Changing a minibinder against a response regulator domain

The surface the binder covers is mostly helical, with exposed hydrophobic side chains lying among charged and polar ones and a short loop to one side. It belongs to a response regulatory domain-containing protein from candidate division MSBL1, and the binder is a 64-residue miniprotein. Nothing here is measured: all structures and outcomes come from structure prediction.

Target sequence: MEAVNLRVLLVDDEPDLLKQGEIFLKMENEELEVETTTSGEEAYQMVENEDFDAIISDYILPDMDGIEILEKLREEGDDVTFIIFTGRDSEEMEKKSLESGADKFLKKGRSPKTLYKKIVEEITASTE

Starting binder sequence: MKIYKAYVKRDGKRYLATYDGRVLEVFNLKTKRYARFPPMLVRILALVMTMYAEPGEVIDISAN

Predicted starting complex, target first:
């Protein structure tokens, strides 16, 4: 079987967290093509103009929030795998995310390995 | 004392990183000189090495 590199977009307003996420995602699956941005508006434009297999976004971003990106994509009929990955969680945020069409809601925590392993598992399961 | 090791690829160059739980040293395999990585990357590499490498094992990390 020919390898198909999965393209993922990682969205977070903290550049250090983007670098960490990129390295951890590749540790879990070296074949991933990881792109990053600190801007929700840029993330939305990238998804509109390119084919991504998954988007991993913080819930709140300074410009266009991750939840806003998700809602716009789903309104447009785009079913791209969308994972909300946030340092703030509440039952309300989780409920809103899932009702808006997120495939997964994950809280940032102490063990990056465990969290990024779960993310990669979701990405690979959703694209097959 | 646990010593962690990794081959690190960064910007087309290869390094041997060693971490003893306190100090991460990065050795450029081509120039045979120690290199200095940004502090943020040093912290990330130390974290990855302690989470993925067993003592005596050498793992590969892409840090481009």
């Amino acid at each position: 079987m020919e390898a198909v590199n999965l393209r993922v977009l990682l969205v977070d307003d903290e550049p250090d967290l983007l670098k960490q996420g990129e390295i951890f995602l590749k540790m879990e699956n070296e074949e991933l093509e990881v792109e990053t941005t600190t801007s929700g508006e840029e993330a939305y434009q990238m998804v509109e103009n390119e084919d991504f297999d998954a988007i991993i976004s913080d819930y709140i971003l300074p410009d266009m929030d991750g939840i806003e990106i998700l809602e716009k994509l789903r309104e447009e009929g785009d079913d791209v795998t969308f994972i909300i990955f946030t340092g703030r969680d509440s039952e309300e945020m989780e409920k809103k995310s899932l009702e808006s069409g997120a495939d997964k809601f994950l809280k940032k925590g102490r063990s990056p390995k465990t969290l990024y392993k779960k993310i990669v598992e979701e990405i690979t399961a959703s694209t097959e | 004392m646990k010593i962690y090791k990794a081959y690190v690829k960064r910007d087309g160059k290869r390094y041997l990183a060693t971490y003893d739980g306190r100090v991460l040293e990065v050795f450029n395999l081509k120039t045979k000189r120690y290199a200095r990585f940004p502090p943020m990357l040093v912290r990330i590499l130390a974290l990855v090495m302690t989470m993925y490498a067993e003592p005596g094992e050498v793992i590969d990390i892409s840090a481009n």

At the start, the binder's helix lays Met40, Ile44, Leu47, Val48, Met51 and Tyr52 against the target, and Ile61 and Asn64 add contacts near the end of the chain. Each round alters the working design, the best so far, and is compared with it. Changed residues are always the binder's, and target residues are identified as such.

Round 1 puts alanine in place of Leu47, glutamate in place of Val48, asparagine in place of Met51 and phenylalanine in place of Tyr52. Predicted affinity falls sharply. All four original residues rest against the target's Phe24, and Tyr52 also hydrogen-bonds to the target's Glu28. The variant has no reliable bound structure. Thinning this hydrophobic cover, adding a charge and removing the tyrosine hydroxyl could each contribute.

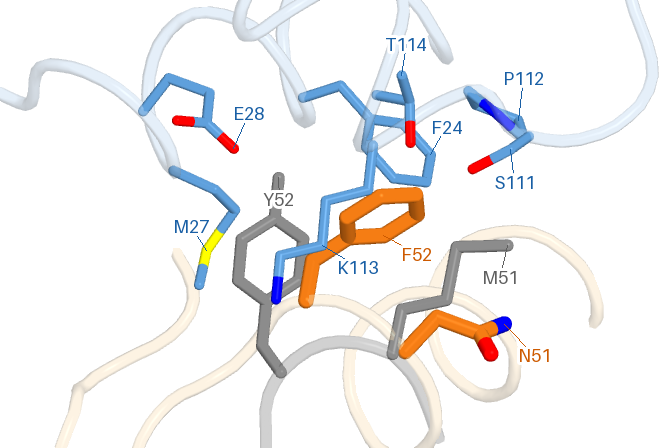
Phenylalanine in place of Tyr52 and asparagine in place of Met51, overlaid on the earlier pose near the target's Phe24, Glu28 and Lys113, with old side chains gray, new ones orange and target residues blue. Throughout, dashed lines are the polar contacts of just the one model drawn; some don't hold up in repeat predictions, and the text doesn't count them.

Round 2 tries phenylalanine in place of Val48 and proline in place of Met51, and the result is expected to be a much weaker binder. Val48 sits against the target's Phe24 and Met27, while the backbone of Met51 hydrogen-bonds to the target's Lys113. The variant cannot be placed with confidence. A ring may crowd the space valine fills, and proline, which lacks a backbone NH, tends to distort a helix.

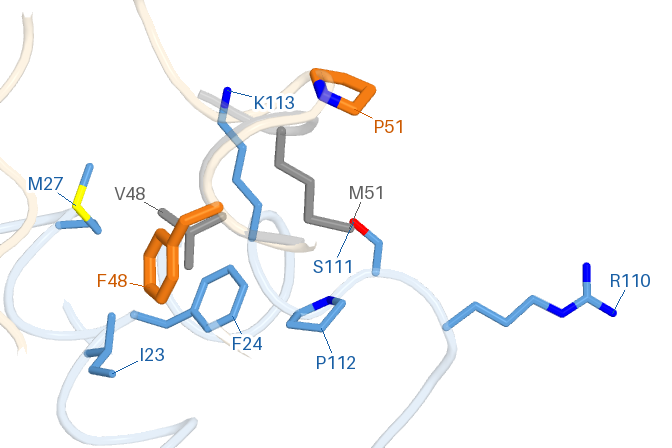
Phenylalanine in place of Val48 and proline in place of Met51, overlaid on the earlier pose near the target's Phe24, Met27 and Lys113.

With glutamine in place of Leu41 and tyrosine in place of Asn64 in round 3, predicted affinity drops steeply. Leu41 only grazes the target's Ile23, and Asn64 bonds to the target's Lys19 through its backbone, which tyrosine could also do. No dependable pose emerges, and these modest contacts do not explain so large a loss.

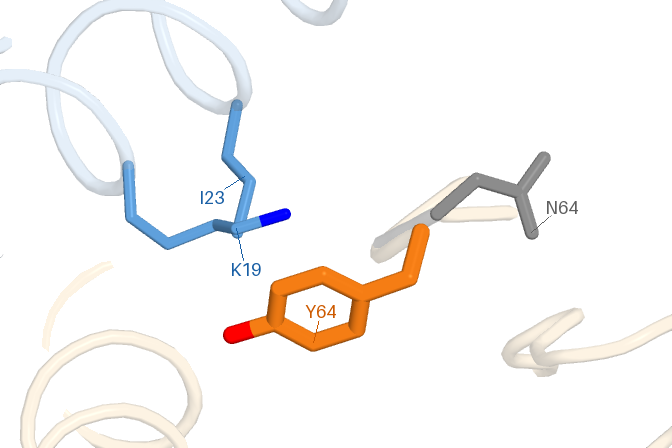
Tyrosine in place of Asn64, overlaid on the earlier pose beside the target's Lys19 and Ile23.

Round 4 brings asparagine in place of Ile61 and leucine in place of Ala63. A far weaker binder is expected, with no settled position on the target. Ile61, on a strand, leans on the target's Met27, and Ala63, in the terminal loop, brushes the target's Lys19 and Ile23. Asparagine is a poor partner for methionine, and leucine may need more room than the loop has.

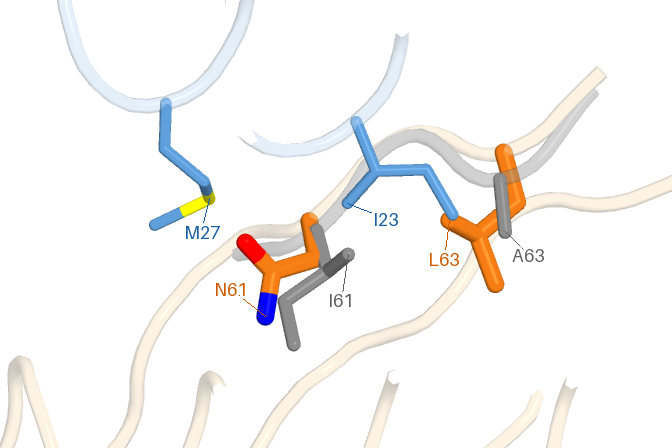
Asparagine in place of Ile61 and leucine in place of Ala63, overlaid on the earlier pose by the target's Ile23 and Met27.

In round 5, arginine goes in place of Met40 and phenylalanine in place of Ile44. Predicted affinity falls a long way. Met40 lies along the target's Asp16 and Lys19, and Ile44 along the target's Lys19, Gln20 and Ile23. Arginine might pair with the aspartate but also repel the lysine, and phenylalanine may be too bulky. Without a trustworthy pose, these remain guesses.

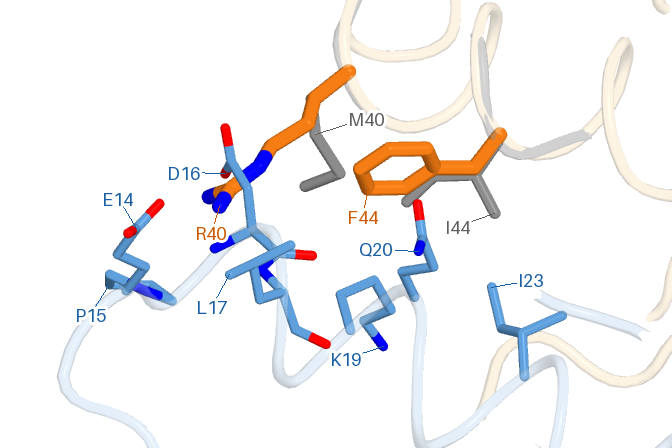
Arginine in place of Met40 and phenylalanine in place of Ile44, overlaid on the earlier pose near the target's Asp16, Lys19, Gln20 and Ile23.

Round 6 uses methionine in place of Leu41 and aspartate in place of Ser62, and predicted affinity rises. Both old residues make only glancing contact. Met41 now reaches the target's Lys19 and Ile23, while Asp62, on the strand, lies against the target's Lys26 and forms a salt bridge with it. The binder's Ala63 also settles onto that isoleucine. Added packing and charge pairing plausibly share the gain, and both changes enter the working design.

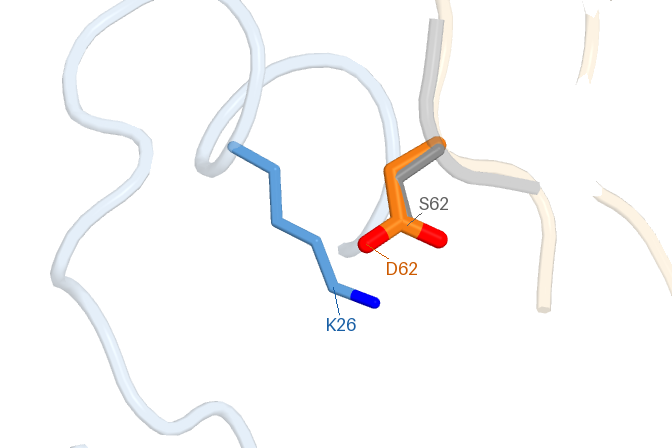
Aspartate in place of Ser62, beside the target's Lys26.

Round 7 has glutamine in place of Asp62 and nothing else. Predicted affinity falls sharply, and no convincing pose remains. Neutral glutamine cannot form the salt bridge to the target's Lys26, which suggests that the charge matters. The starting design docks with neutral serine here, however, so glutamine's greater length may also be a problem.

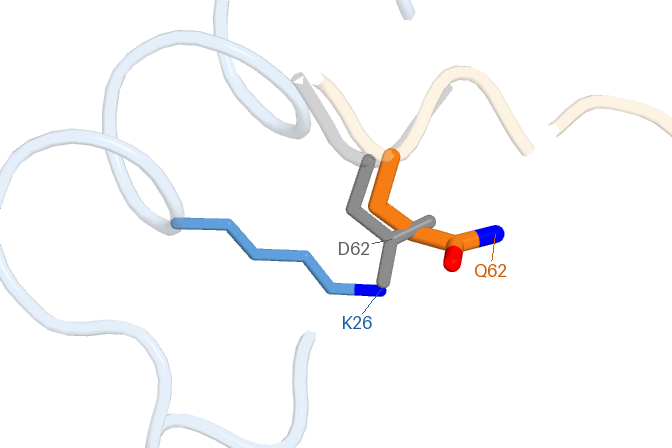
Glutamine in place of Asp62, beside the target's Lys26.

Round 8 sets phenylalanine in place of Met40 and glutamine in place of Met51. Predicted affinity is about the same. Phe40 covers the target's Asp16 and Lys19 as methionine does. Gln51 gives up packing on the target's Phe24 and Pro112, but keeps the backbone bond to the target's Lys113 and adds a hydrogen bond to that residue's backbone. The binder's Met41 loses the target's Ile23. Polar gains seem to offset packing losses, and the working design stays as it is.

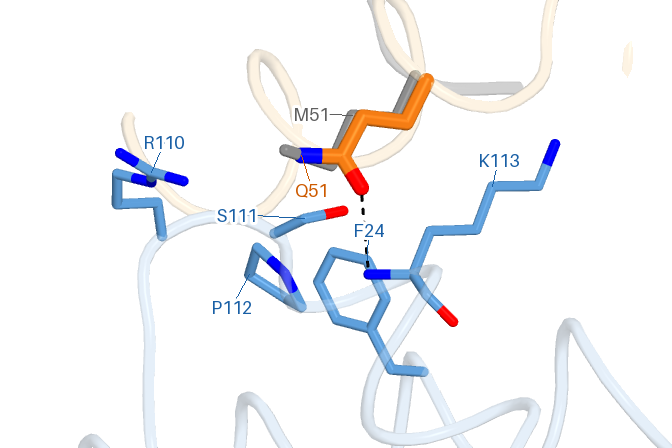
Glutamine in place of Met51, near the target's Phe24, Pro112 and Lys113.

Threonine in place of Asp62 and leucine in place of Asn64 make up round 9, which is expected to be a much weaker binder. The old residues hold the target's Lys26 by a salt bridge and its Lys19 by a backbone hydrogen bond. The variant's placement is uncertain. Losing the charge fits round 7, though a greasy leucine at the chain end may also hurt.

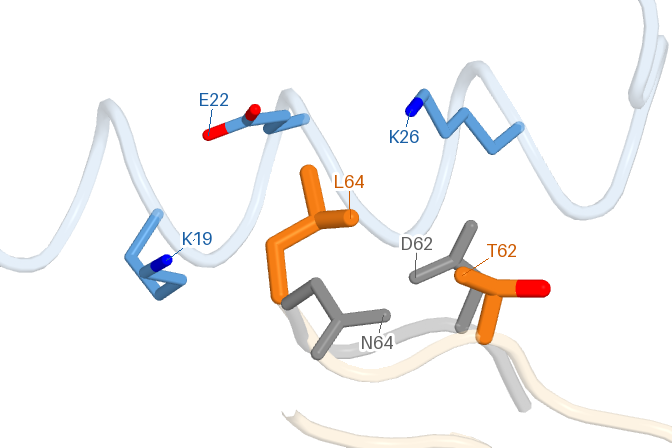
Threonine in place of Asp62 and leucine in place of Asn64, near the target's Lys19, Glu22 and Lys26.

Round 10 puts alanine in place of Met40 and phenylalanine in place of Leu47. Predicted affinity falls. Leu47 touches the target only lightly in the working design, whereas Phe47 presses on the target's Gln20, Phe24 and Pro112. But Ala40 keeps only the target's Asp16, losing its Lys19. The binder's Tyr52 also stops packing on the target's Glu28, and Ala63 leaves the target's Ile23. The ring's new contacts apparently do not repay these losses.

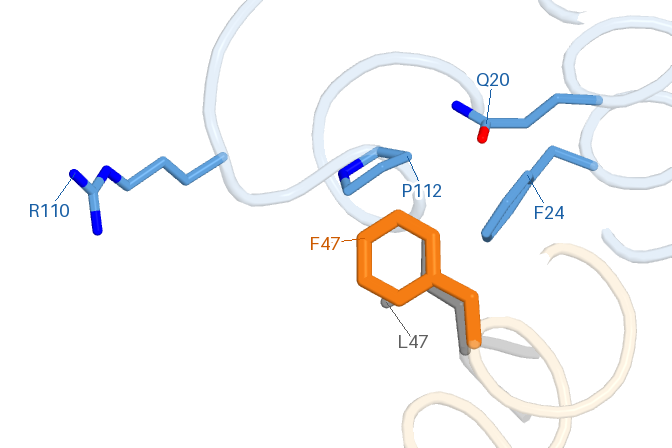
Phenylalanine in place of Leu47, near the target's Gln20, Phe24 and Pro112.

For round 11, alanine goes in place of Leu47 and arginine in place of Val48. A much weaker binder is expected, and no credible complex forms. As in round 1, position 47 shrinks while a charge replaces the valine facing the target's Phe24 and Met27. Burying either charge there is probably costly, but alanine is present both times and may share the blame.

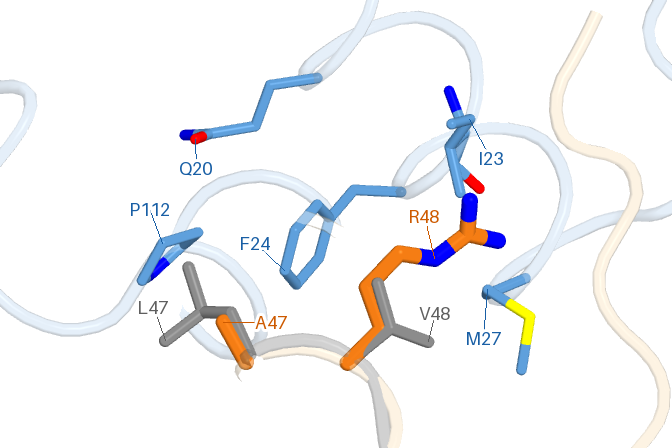
Alanine in place of Leu47 and arginine in place of Val48, overlaid on the earlier pose near the target's Phe24 and Met27.

Round 12 combines isoleucine in place of both Leu47 and Val48, glutamine in place of Met51 and tryptophan in place of Tyr52. Predicted affinity goes down. Ile48 keeps valine's partners, and Trp52 keeps tyrosine's, including the hydrogen bond to the target's Glu28. Ile47, Gln51 and Trp52 all reach the target's Pro112. Farther off, Asp62 loses its salt bridge to the target's Lys26, and Ile44 leaves the target's Lys19. Extra bulk at this end of the helix may shift the binder and loosen its hold elsewhere.

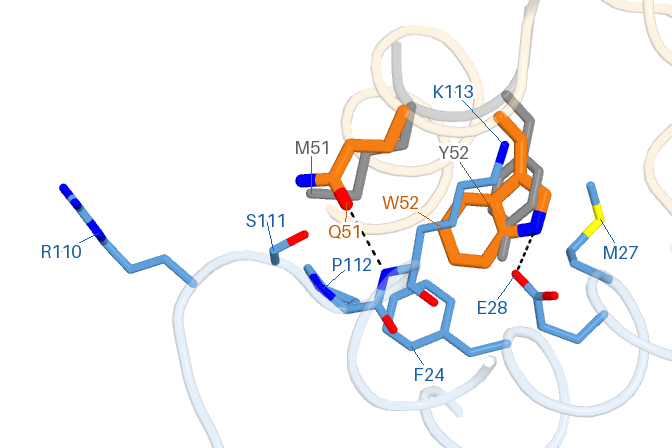
Tryptophan in place of Tyr52 and glutamine in place of Met51, near the target's Phe24, Glu28, Pro112 and Lys113.

Round 13 tests phenylalanine in place of Met40 alone, and predicted affinity holds roughly steady. Either side chain spans the target's Asp16 and Lys19, so a large nonpolar residue seems sufficient, aromatic or not. The working design keeps methionine.

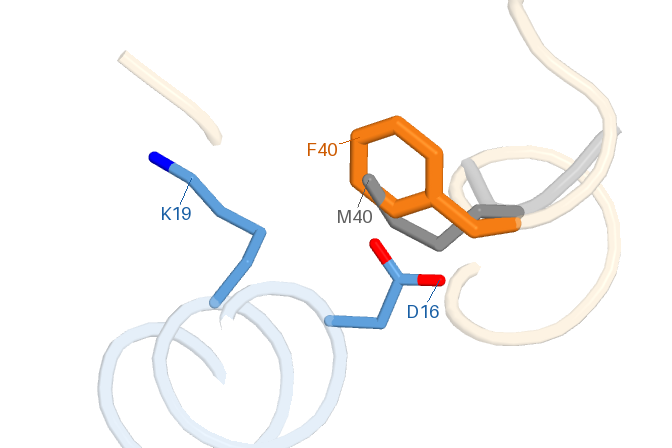
Phenylalanine in place of Met40, by the target's Asp16 and Lys19.

Round 14 introduces threonine in place of Glu25, phenylalanine in place of Met40, glutamate in place of Thr50 and glutamine in place of Met51. This is expected to be a stronger binder. Phe40 and Gln51 behave much as in round 8, with an added hydrogen bond from Gln51 to the target's Ser111, and Met41 again loses the target's Ile23. Positions 25, on a strand, and 50, on the helix, make no lasting target contact before or after. Since the other two changes together are neutral, Thr25 or Glu50 probably helps indirectly, perhaps through the fold. All four are carried forward.

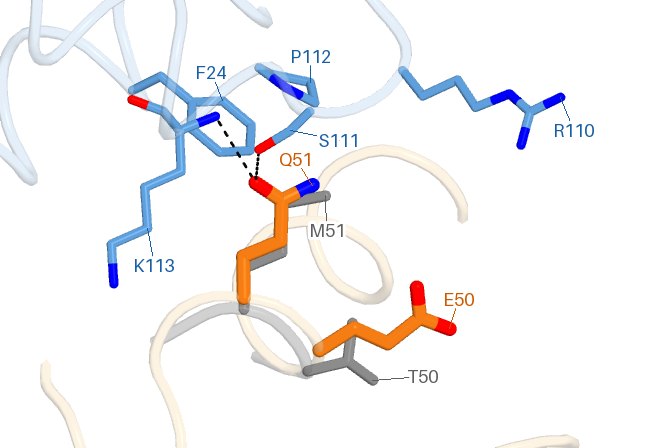
Glutamine in place of Met51 and glutamate in place of Thr50, near the target's Phe24, Ser111 and Lys113.

With proline in place of Ile44 in round 15, predicted affinity plunges. Ile44 now rests on the target's Lys19 and Gln20, and the variant has no well-defined pose. Proline likely both removes that packing and kinks the helix that carries most of the interface.

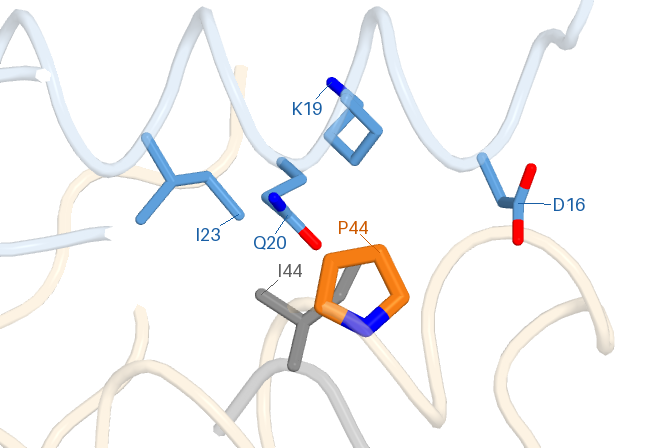
Proline in place of Ile44, near the target's Lys19, Gln20 and Ile23.

Round 16 puts tyrosine in place of Arg10, and predicted affinity rises. Neither residue, on the binder's first strand, has sustained contact with the target. Elsewhere, the backbone of Ala63 gains a hydrogen bond to the target's Lys19, and Gln51 loses its bond to the target's Ser111. That exchange does not clearly explain the gain, though tyrosine suits strands and may steady the fold. The change is kept.

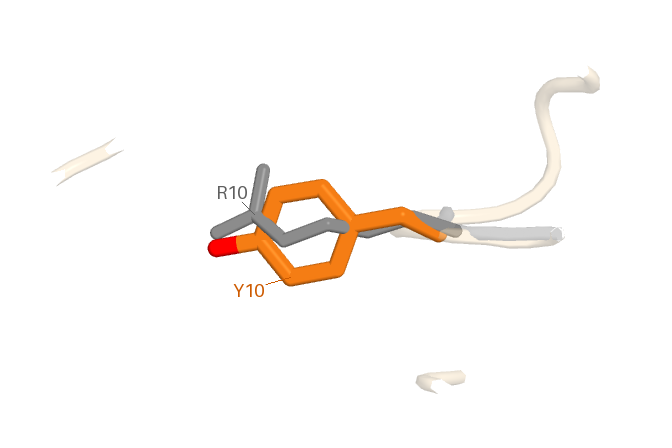
Tyrosine in place of Arg10, with no target residue close enough to be drawn.

The round 16 design is the best overall, with a confidently modelled interface and predicted affinity far above the start. It carries Tyr10, Thr25, Phe40, Met41, Glu50, Gln51 and Asp62.

Final binder sequence: MKIYKAYVKYDGKRYLATYDGRVLTVFNLKTKRYARFPPFMVRILALVMEQYAEPGEVIDIDAN

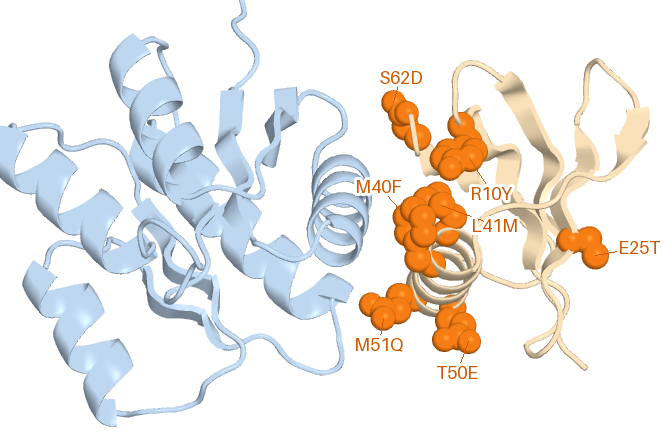
The whole final complex, with the target pale blue, the binder pale orange and the side chains that differ from the start as orange spheres.

The predictions favor an unbroken binder helix with moderately sized hydrophobic residues, Leu47 and Val48, at the target's Phe24 and Met27 patch. Tyr52 extends that cover and hydrogen-bonds to the target's Glu28, while glutamine or methionine at 51 holds the target's Lys113. Toward the other end, phenylalanine or methionine at 40, Met41 and Ile44 supply nonpolar packing along the target's Asp16, Lys19 and Gln20. Beyond the helix, the predictions favor a short acidic side chain at 62 for the target's Lys26, and Ala63 and Asn64 with their backbones bonded to the target's Lys19. Positions off the interface, such as 10, can also help.

The predictions disfavor proline in the helix and replacing Asp62 with glutamine. Charge at 48, alanine at 40 or 47, a polar residue at 61 and added bulk around the hydrophobic patch or at the chain end also look best avoided, though these are seen only alongside other changes.